User: A glutamate on a helix sits amid the site that this nanobody faces on a phage envelope protein.

The target sequence: MFTLEQIKQAYDKVKTETDFAIYIQELIDLGIHGYDTFITDGRVVYYGDTDHEVSTAKKYEQLSVAATANKERFIESLVMHEGGQTDYYTFCQQASQSGIAKCRIDIIEMTSTYLTPEGDPIVIEKIPV

The starting nanobody: EVQLLESGGGEVQPGGSLRLSCAASGFTFSNYLMSWYRQAPGKQREWVSTIKTDGRTAYAESVKGRFTISRDNAKNTLYLQMSSLRAEDTAVYYCATIFRASGFDDPGRPTYWGQGTLVTVKP

A model of the two together, with the target as the first chain:
């Protein structure tokens, strides 16, 4: 069963974009199918083909999530963040204010999905390799 | 090797217009978002605008309504149409891409920059 230490060892090798593809393959080799990054507190939960999951610690105090999702406001925040305008914590604050609770990375399908607390997908994007 | 080459800078009067171009090579241009940044003398480089592969855009508040980012994937070229230029727009403008997965907790993927093109708006 995969562990946080194995994941960290794989992550520590990443120096370039080419290394990211290798990192993804190492996660697959560990039996990891994806991970959830929680916008609300910054923890990451890795999962695979069994009930086995591993979670990082919380990175910050839990953010409140707006009751109603605002897709257009979220997309603006996402594009600003992906373009380098905002740091990750600022992006998480903006995302939670727009109704987003987590991002699910599916490394088999190579997608990222931004979800409400209820699990409703708001934005789905392909991850380039 | 990733290469980004900006052009189209020059001197312009206040209220004038310029169109910047960035020729890209060394990667699959259509798969990656593209950004413009600028750096005025003595200041840190600041974000101006980003265009995603699906055509979605965002702009710094200081340039909204005056600048338009666009891309031509067939020509591997990024554009910035600048209008209503002001003295505070004087800067070196840089084309950039960030090789990252969409989303969160990016492990610090490399950002690639061009050499820049100077835009001077006369006082």
């Amino acid at each position: 069963m995969f562990t946080l230490e194995q994941i960290k060892q794989a992550y520590d090798k990443v120096k370039t974009e080419t290394d990211f593809a290798i990192y993804i393959q190492e996660l697959i080799d560990l039996g990891i199918h994806g991970y959830d990054t929680f916008i609300t507190d910054g923890r990451v939960v890795y999962y695979g083909d069994t009930d086995h999951e591993v979670s990082t610690a919380k990175k910050y105090e839990q953010l409140s999530v707006a009751a109603t999702a605002n897709k257009e406001r979220f997309i603006e925040s996402l594009v600003m963040h992906e373009g380098g305008q905002t740091d990750y914590y600022t992006f998480c604050q903006q995302a939670s204010q727009s109704g987003i609770a987590k991002c699910r990375i599916d490394i088999i399908e190579m997608t990222s999905t931004y979800l409400t607390p209820e699990g409703d997908p708001i934005v789905i994007e392909k991850i380039p390799v | 090797e990733v290469q980004l080459l900006e052009s189209g800078g020059g001197e312009v009067q206040p209220g004038g217009s310029l169109r910047l171009s960035c020729a890209a090579s060394g990667f699959t241009f259509s798969n990656y978002l593209m950004s413009w940044y600028r750096q005025a003398p003595g200041k840190q480089r600041e974000w101006v605008s980003t265009i995603k592969t699906d055509g979605r855009t965002a702009y710094a508040e200081s340039v909204k309504g005056r600048f338009t980012i666009s891309r031509d994937n067939a020509k591997n070229t990024l554009y910035l149409q600048m209008s209503s230029l002001r003295a505070e727009d004087t800067a070196v403008y840089y084309c950039a891409t960030i090789f990252r997965a969409s989303g969160f907790d990016d492990p610090g993927r490399p950002t690639y920059w061009g050499q820049g093109t100077l835009v001077t708006v006369k006082p």

What surrounds that glutamate?

Advisor: Target Glu82 shares its helix with Ile75, Val79 and Gly83, and the site extends over Glu125 to Pro128 and a patch around Phe20. Every structure and outcome here is computed by a model, with no binding measurements behind it. Numbering is sequential along each chain and follows no antibody scheme.

User: Each step mutates the incumbent, the best nanobody so far. What does p.Asp105Pro do in CDR3, where the aspartate forms a salt bridge with target Lys59?

Advisor: Computed binding goes up, and the mutation is kept. Pro105 only grazes target Lys59 and Tyr88, while binder Phe104 gains target Tyr23 and binder Pro107 leaves target Tyr11. Proline restricts the backbone, so the benefit may come from loop shape.

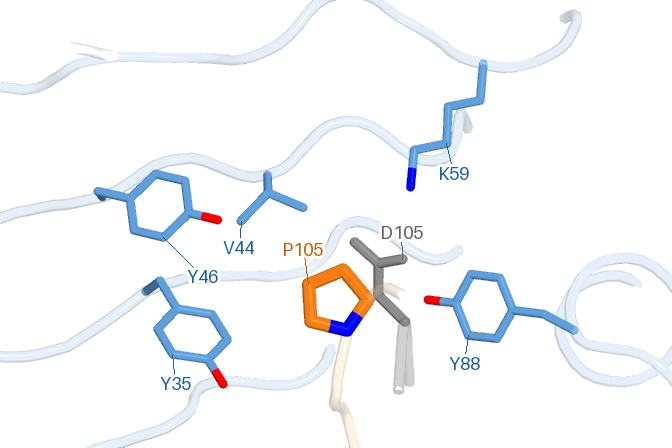
The p.Asp105Pro site, with the old side chain gray, the new one orange, and target residues including Lys59 and Tyr88 blue. Dashes in these pictures mark polar contacts in a single prediction; only those that persist from model to model count as bonds in the text.

User: In CDR2, Ala58 rests against target Glu76 and Val79. How does p.Ala58Lys fare?

Advisor: It is predicted to bind far more weakly, so alanine stays. The model finds no reliable arrangement for the complex. Lysine is probably too long for this close contact, despite the acid nearby.

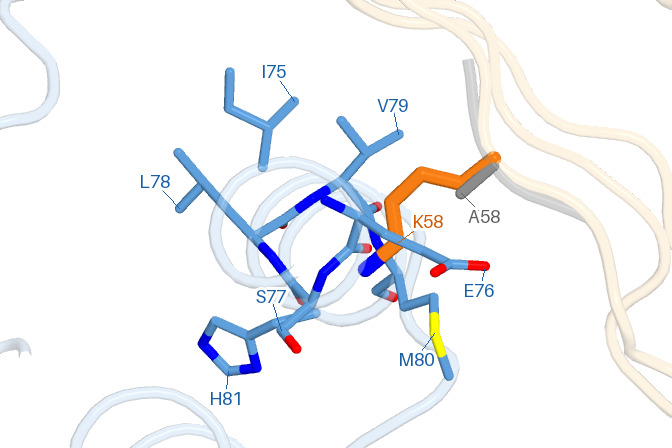
The p.Ala58Lys variant laid onto the earlier pose, beside target Ile75 through His81.

User: Arg56 in CDR2 touches target Ile75 and pairs with Glu125, but lies near the target's positive Lys71. What about p.Arg56Leu?

Advisor: This variant is predicted to bind more tightly and becomes the incumbent. Leu56 keeps the Ile75 contact, and binder Tyr37 moves its hydrogen bond from target Gly83 to Gln85. Nonpolar packing without the repulsion from Lys71 seems worth more than the salt bridge.

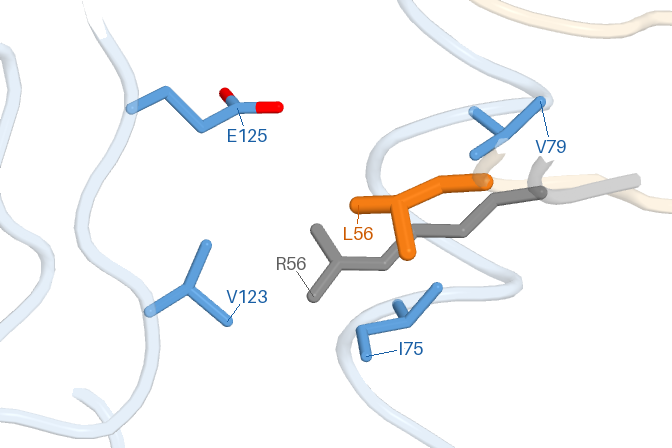
The p.Arg56Leu mutation near target Ile75, Val79, Val123 and Glu125.

User: Leu33 in CDR1 lies against target Glu82 and Gly83. What follows from p.Leu33Ala?

Advisor: Computed binding holds about level, and leucine remains. Alanine still reaches Glu82. The pose shifts, bringing binder Asn31 onto target Pro128 while some CDR3 contacts lapse, so gains and losses may cancel.

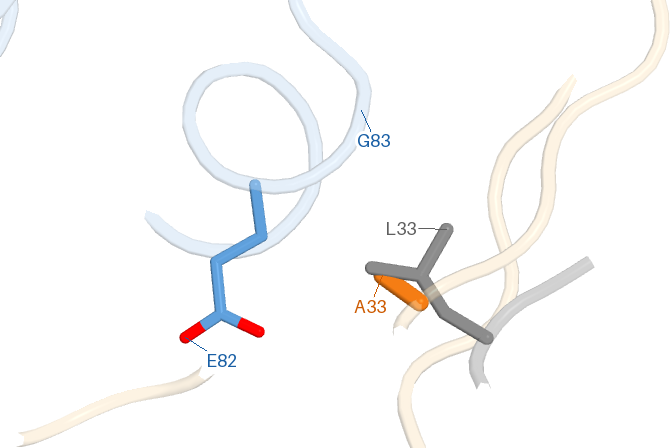
The p.Leu33Ala mutation opposite target Glu82 and Gly83.

User: Lys52 in CDR2 lies across target Val79 and Glu82, with salt bridges to Glu82 and Glu125. What happens with p.Lys52Glu?

Advisor: Computed binding goes down sharply, and lysine is retained. No trustworthy pose emerges. The likely cause is that a negative charge between two target glutamates turns attraction into repulsion.

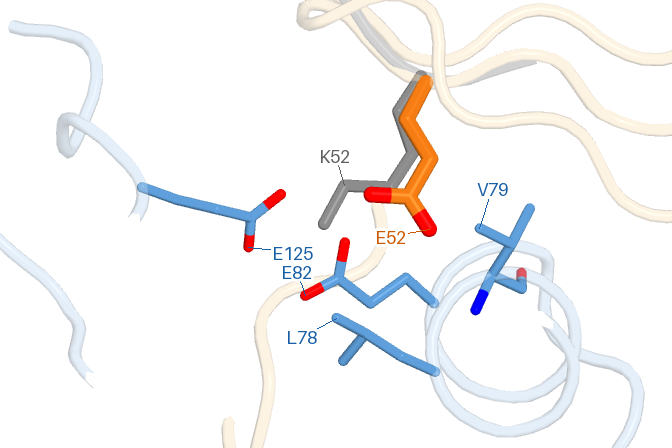
The p.Lys52Glu variant laid onto the earlier pose, with target Val79, Glu82 and Glu125.

User: And p.Ser102Arg in CDR3, where serine just brushes target Phe20 and Pro128?

Advisor: Predicted binding is essentially unchanged, so the incumbent stands. Arginine forms a salt bridge with target Glu17, leans on Pro128 and hydrogen bonds to its backbone. The cost of ordering and desolvating a long, charged side chain may offset these contacts.

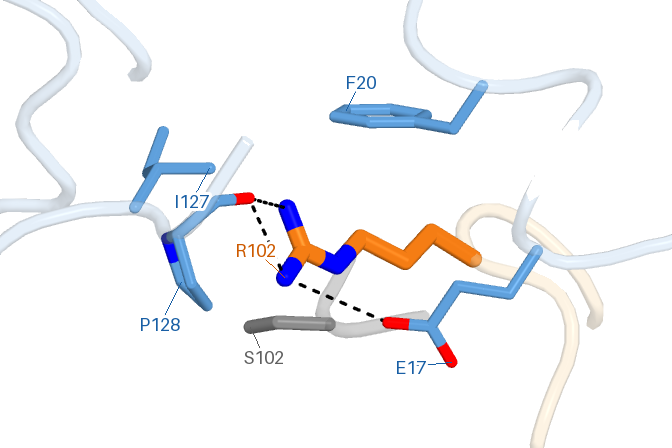
The p.Ser102Arg mutation, with the old binder laid onto the new pose, near target Glu17, Phe20 and Pro128.

User: Binder Leu56 now sits on target Ile75. How does p.Leu56Glu compare?

Advisor: The variant is predicted to bind much more weakly and is set aside. It cannot be placed with confidence. Glutamate probably suits Ile75 poorly and repels target Glu125, which would explain why leucine ranks first here, arginine next and glutamate last.

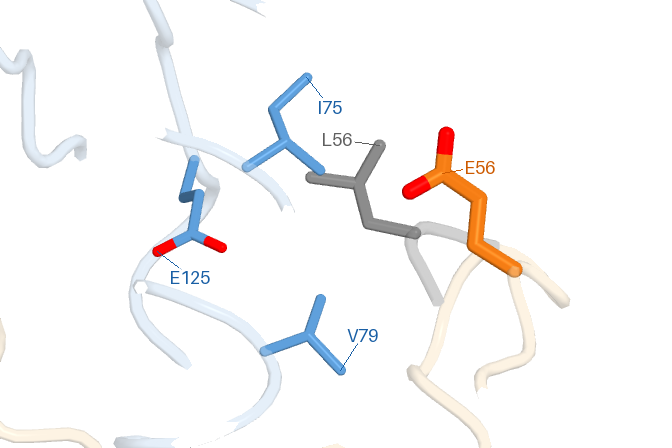
The p.Leu56Glu mutation beside target Ile75, Val79 and Glu125.

User: Asp54 in CDR2 is close to the like charge of target Glu125, and Ala101 in CDR3 touches target Phe20. What does p.Asp54His/p.Ala101Thr do?

Advisor: Computed binding goes up, and both mutations carry forward. In a shifted pose, His54 rests on target Lys126 and hydrogen bonds to its backbone, Thr101 meets target Pro128, and binder Phe104 reaches target Ile24. Relief of charge repulsion may contribute, but this step alone cannot divide the credit.

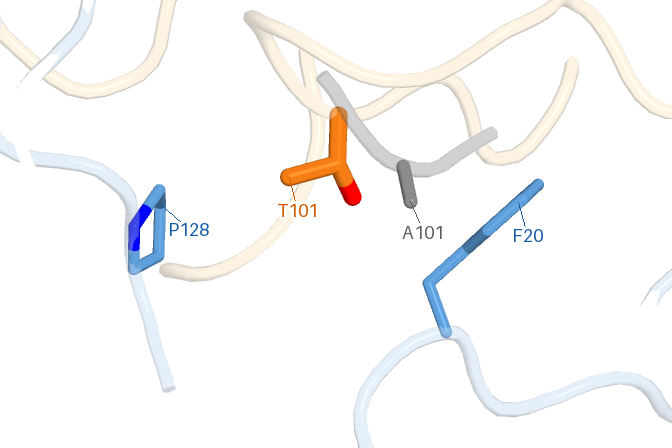
The p.Ala101Thr half of the pair, with target Phe20 and Pro128.

User: What does p.His54Asp do alone, replacing the histidine that contacts target Lys126?

Advisor: It sends computed binding down steeply, so histidine stays. Aspartate again lies near target Glu125, the pose moves, and CDR3 gives up its contacts from Thr101 to target Pro128 and from Phe104 to target Ile24. This isolates His54 as important when Thr101 is present, probably because it offers a hydrogen bond where aspartate brings repulsion.

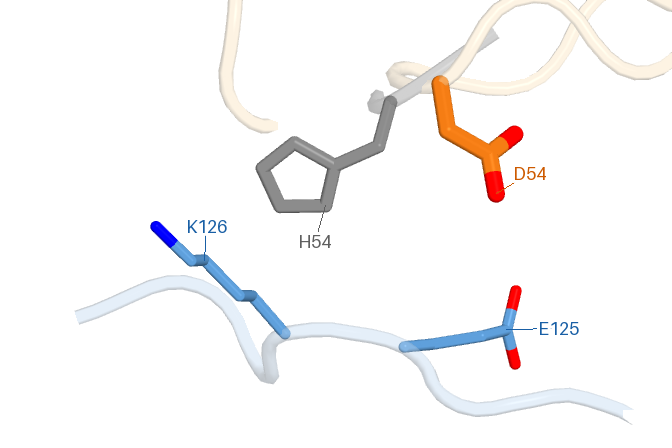
The p.His54Asp mutation next to target Glu125 and Lys126.

User: In the incumbent, Ser102 hydrogen bonds to target Glu82. What about p.Ser102Phe?

Advisor: This one is predicted to bind far more weakly, and serine is kept. Phe102 meets target Phe20, Ile127 and Pro128, and its backbone bonds to target Tyr35. However, the pose shifts, and binder His54, Thr101 and Phe104 each lose a contact. Since arginine is tolerated in an earlier background, the rigid ring may be the difficulty more than size alone.

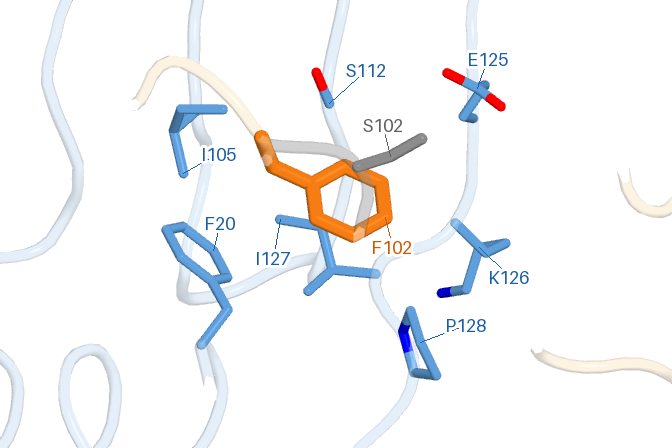
The p.Ser102Phe mutation among target Phe20, Ile127 and Pro128.

User: Thr50 in CDR2 touches target Val79. What is the effect of p.Thr50Trp?

Advisor: Computed binding goes down by a wide margin, leaving threonine in place. The model settles on no dependable pose. Most likely, there is too little room for an indole ring against the helix.

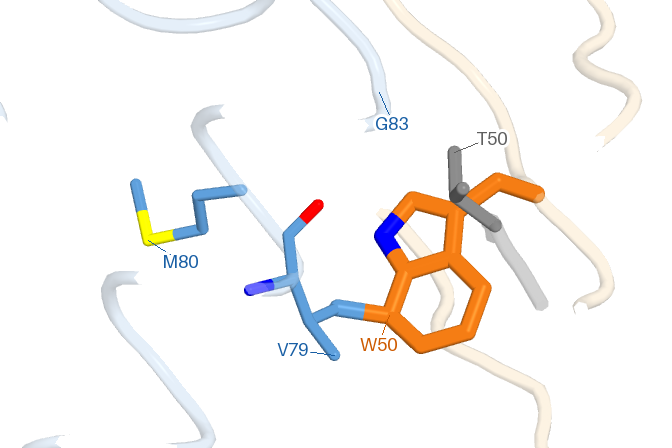
The p.Thr50Trp mutation facing target Val79, Met80 and Gly83.

User: Binder His54 contacts target Lys126, while Phe104 in CDR3 nestles among target Phe20, Tyr23, Ile24 and Ile127. How does p.His54Asp/p.Phe104Met turn out?

Advisor: The pair is predicted to bind much more weakly, and neither mutation is kept. The pose changes, with Asp54 near target Glu125 and Met104 on target Val14 and Phe20. Aspartate alone already causes a large predicted loss, so methionine's own effect is unresolved.

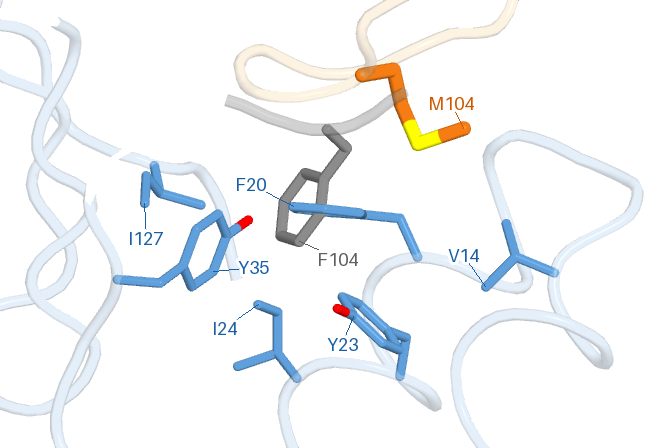
The p.Phe104Met half of the pair, amid target Val14, Phe20, Tyr23, Ile24 and Ile127.

User: Thr57 in CDR2 makes only glancing contact with target Ile75 and Val79. What about p.Thr57Ile?

Advisor: Computed binding hardly moves, and threonine remains. Isoleucine skims the same residues, apparently too lightly for its extra nonpolar surface to matter.

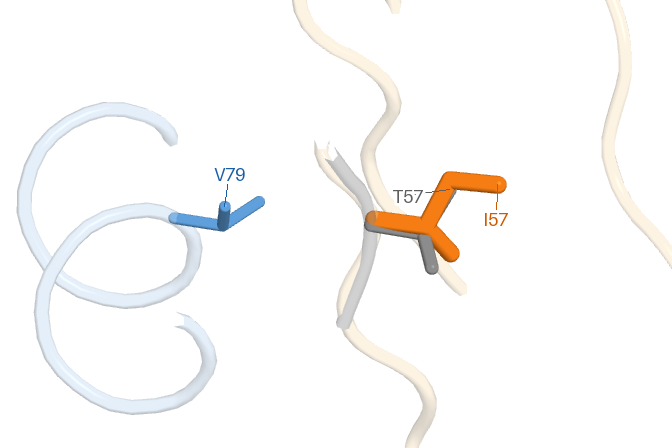
The p.Thr57Ile mutation near target Val79.

User: In CDR1, Ser30 scarcely reaches target Pro128, and Leu33 covers target Glu82 and Gly83. What does p.Ser30Phe/p.Leu33Tyr give?

Advisor: Computed binding goes down a long way, so the incumbent holds. Phe30 finds no lasting partner, while Tyr33 touches Glu82 and hydrogen bonds to it. The pose shifts, and binder Ala58, Thr101 and Phe104 lose target Glu76, Pro128 and Ile24, respectively. Tyrosine may crowd the helix, though the two mutations are not separated.

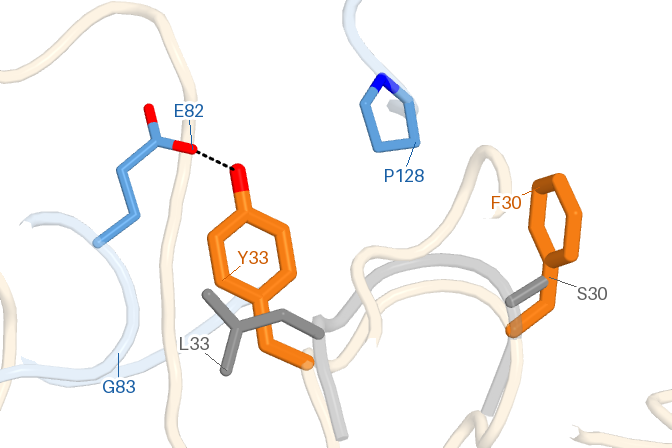
The p.Ser30Phe/p.Leu33Tyr pair with target Glu82, Gly83 and Pro128.

User: Tyr32 in CDR1 lightly touches target Thr18. How does p.Tyr32Phe do?

Advisor: It is predicted to bind about as tightly as the incumbent and is not adopted. Phenylalanine rests against target Glu17. The tyrosine hydroxyl appears to add little here.

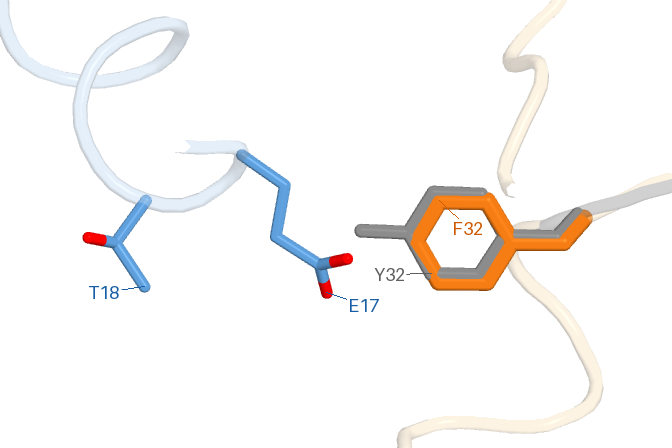
The p.Tyr32Phe mutation beside target Glu17 and Thr18.

User: In CDR3, Arg100 lies against target Glu82, and Pro107 has no consistent target contact. What comes of p.Arg100Tyr/p.Pro107Leu?

Advisor: Computed binding goes down, and the pair is dropped. Tyr100 keeps the Glu82 contact and Leu107 reaches target Val14, Lys15 and Thr16, but binder Thr101 and Phe104 leave target Pro128 and Ile24. Losing either the positive charge or the proline's stiffness could be responsible.

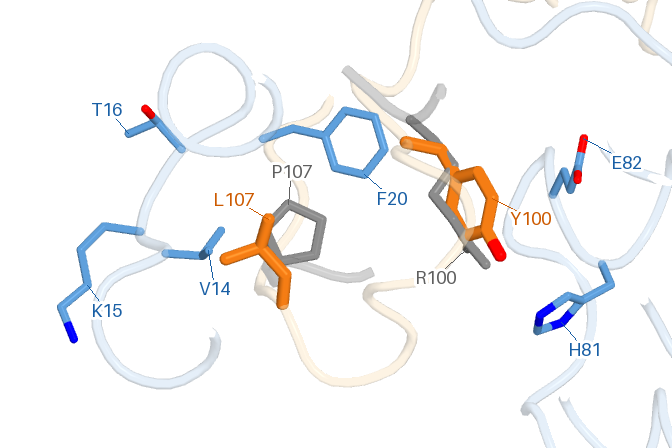
The p.Arg100Tyr/p.Pro107Leu pair with target Val14, Lys15, Thr16 and Glu82.

User: Arg109 in CDR3 touches target Thr18. What about p.Arg109Leu?

Advisor: There is no appreciable change in predicted binding, so arginine stays. Leucine contacts target Thr16 and Glu17 instead, seemingly an even trade along the same stretch.

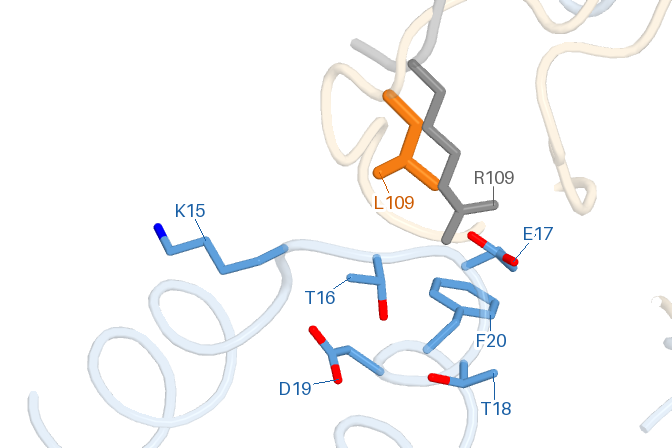
The p.Arg109Leu mutation along target Lys15 through Phe20.

User: Binder Leu33 sits on target Glu82 and Gly83, and binder Pro105 now contacts target Tyr11. What does p.Leu33Tyr/p.Pro105Asn do?

Advisor: It is predicted to bind far more weakly, and the incumbent is retained. The pose is too uncertain for contacts to be read. Both Tyr33 variants fare badly, which casts suspicion on the ring, but each carries another mutation, and here removing proline may also loosen CDR3.

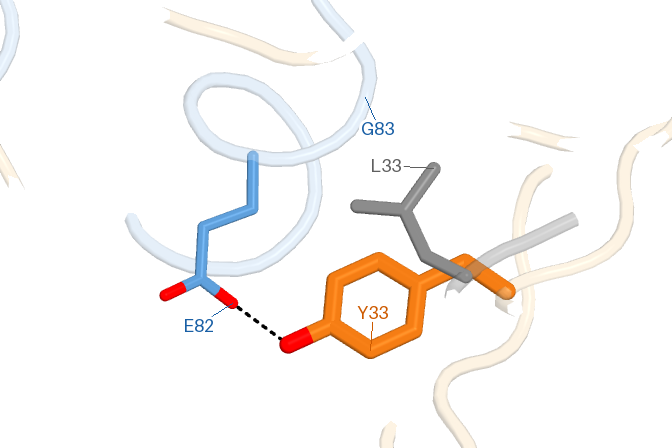
The p.Leu33Tyr half of the pair, by target Glu82 and Gly83.

User: Which design ranks highest overall?

Advisor: The one carrying p.Asp54His/p.Arg56Leu/p.Ala101Thr/p.Asp105Pro. It is predicted to bind far more tightly than the start, with a confidently modelled interface.

Its sequence: EVQLLESGGGEVQPGGSLRLSCAASGFTFSNYLMSWYRQAPGKQREWVSTIKTHGLTAYAESVKGRFTISRDNAKNTLYLQMSSLRAEDTAVYYCATIFRTSGFPDPGRPTYWGQGTLVTVKP

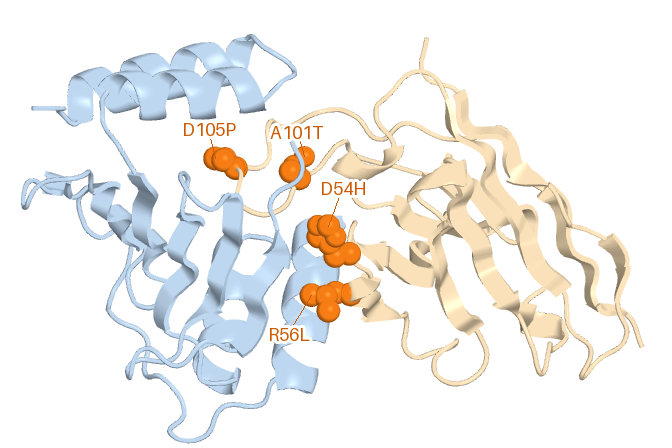
The whole final complex, with the target pale blue, the binder pale orange, and side chains that differ from the start as orange spheres.

User: What does this target want from a binder?

Advisor: The predictions favor a CDR2 that suits both the target's acids and its nonpolar helix face. That means a positive Lys52 between target Glu82 and Glu125, a hydrogen-bonding His54 at the backbone of target Lys126, and a nonpolar Leu56 on target Ile75. Small residues at binder positions 50 and 58 fit against target Val79, and either leucine or alanine serves at 33.

In CDR3, they favor proline at 105 and serine over phenylalanine at 102. The top design also seats Phe104 among target Phe20, Tyr23, Ile24 and Ile127, and Thr101 on target Pro128, though no step establishes a separate benefit for either. Binder positions 32, 57 and 109 tolerate the substitutions tried.

The predictions disfavor acids at binder positions 52, 54 and 56, bulky side chains at 50 and 58, possibly tyrosine at 33, and new contacts that come at the expense of the existing CDR3 packing.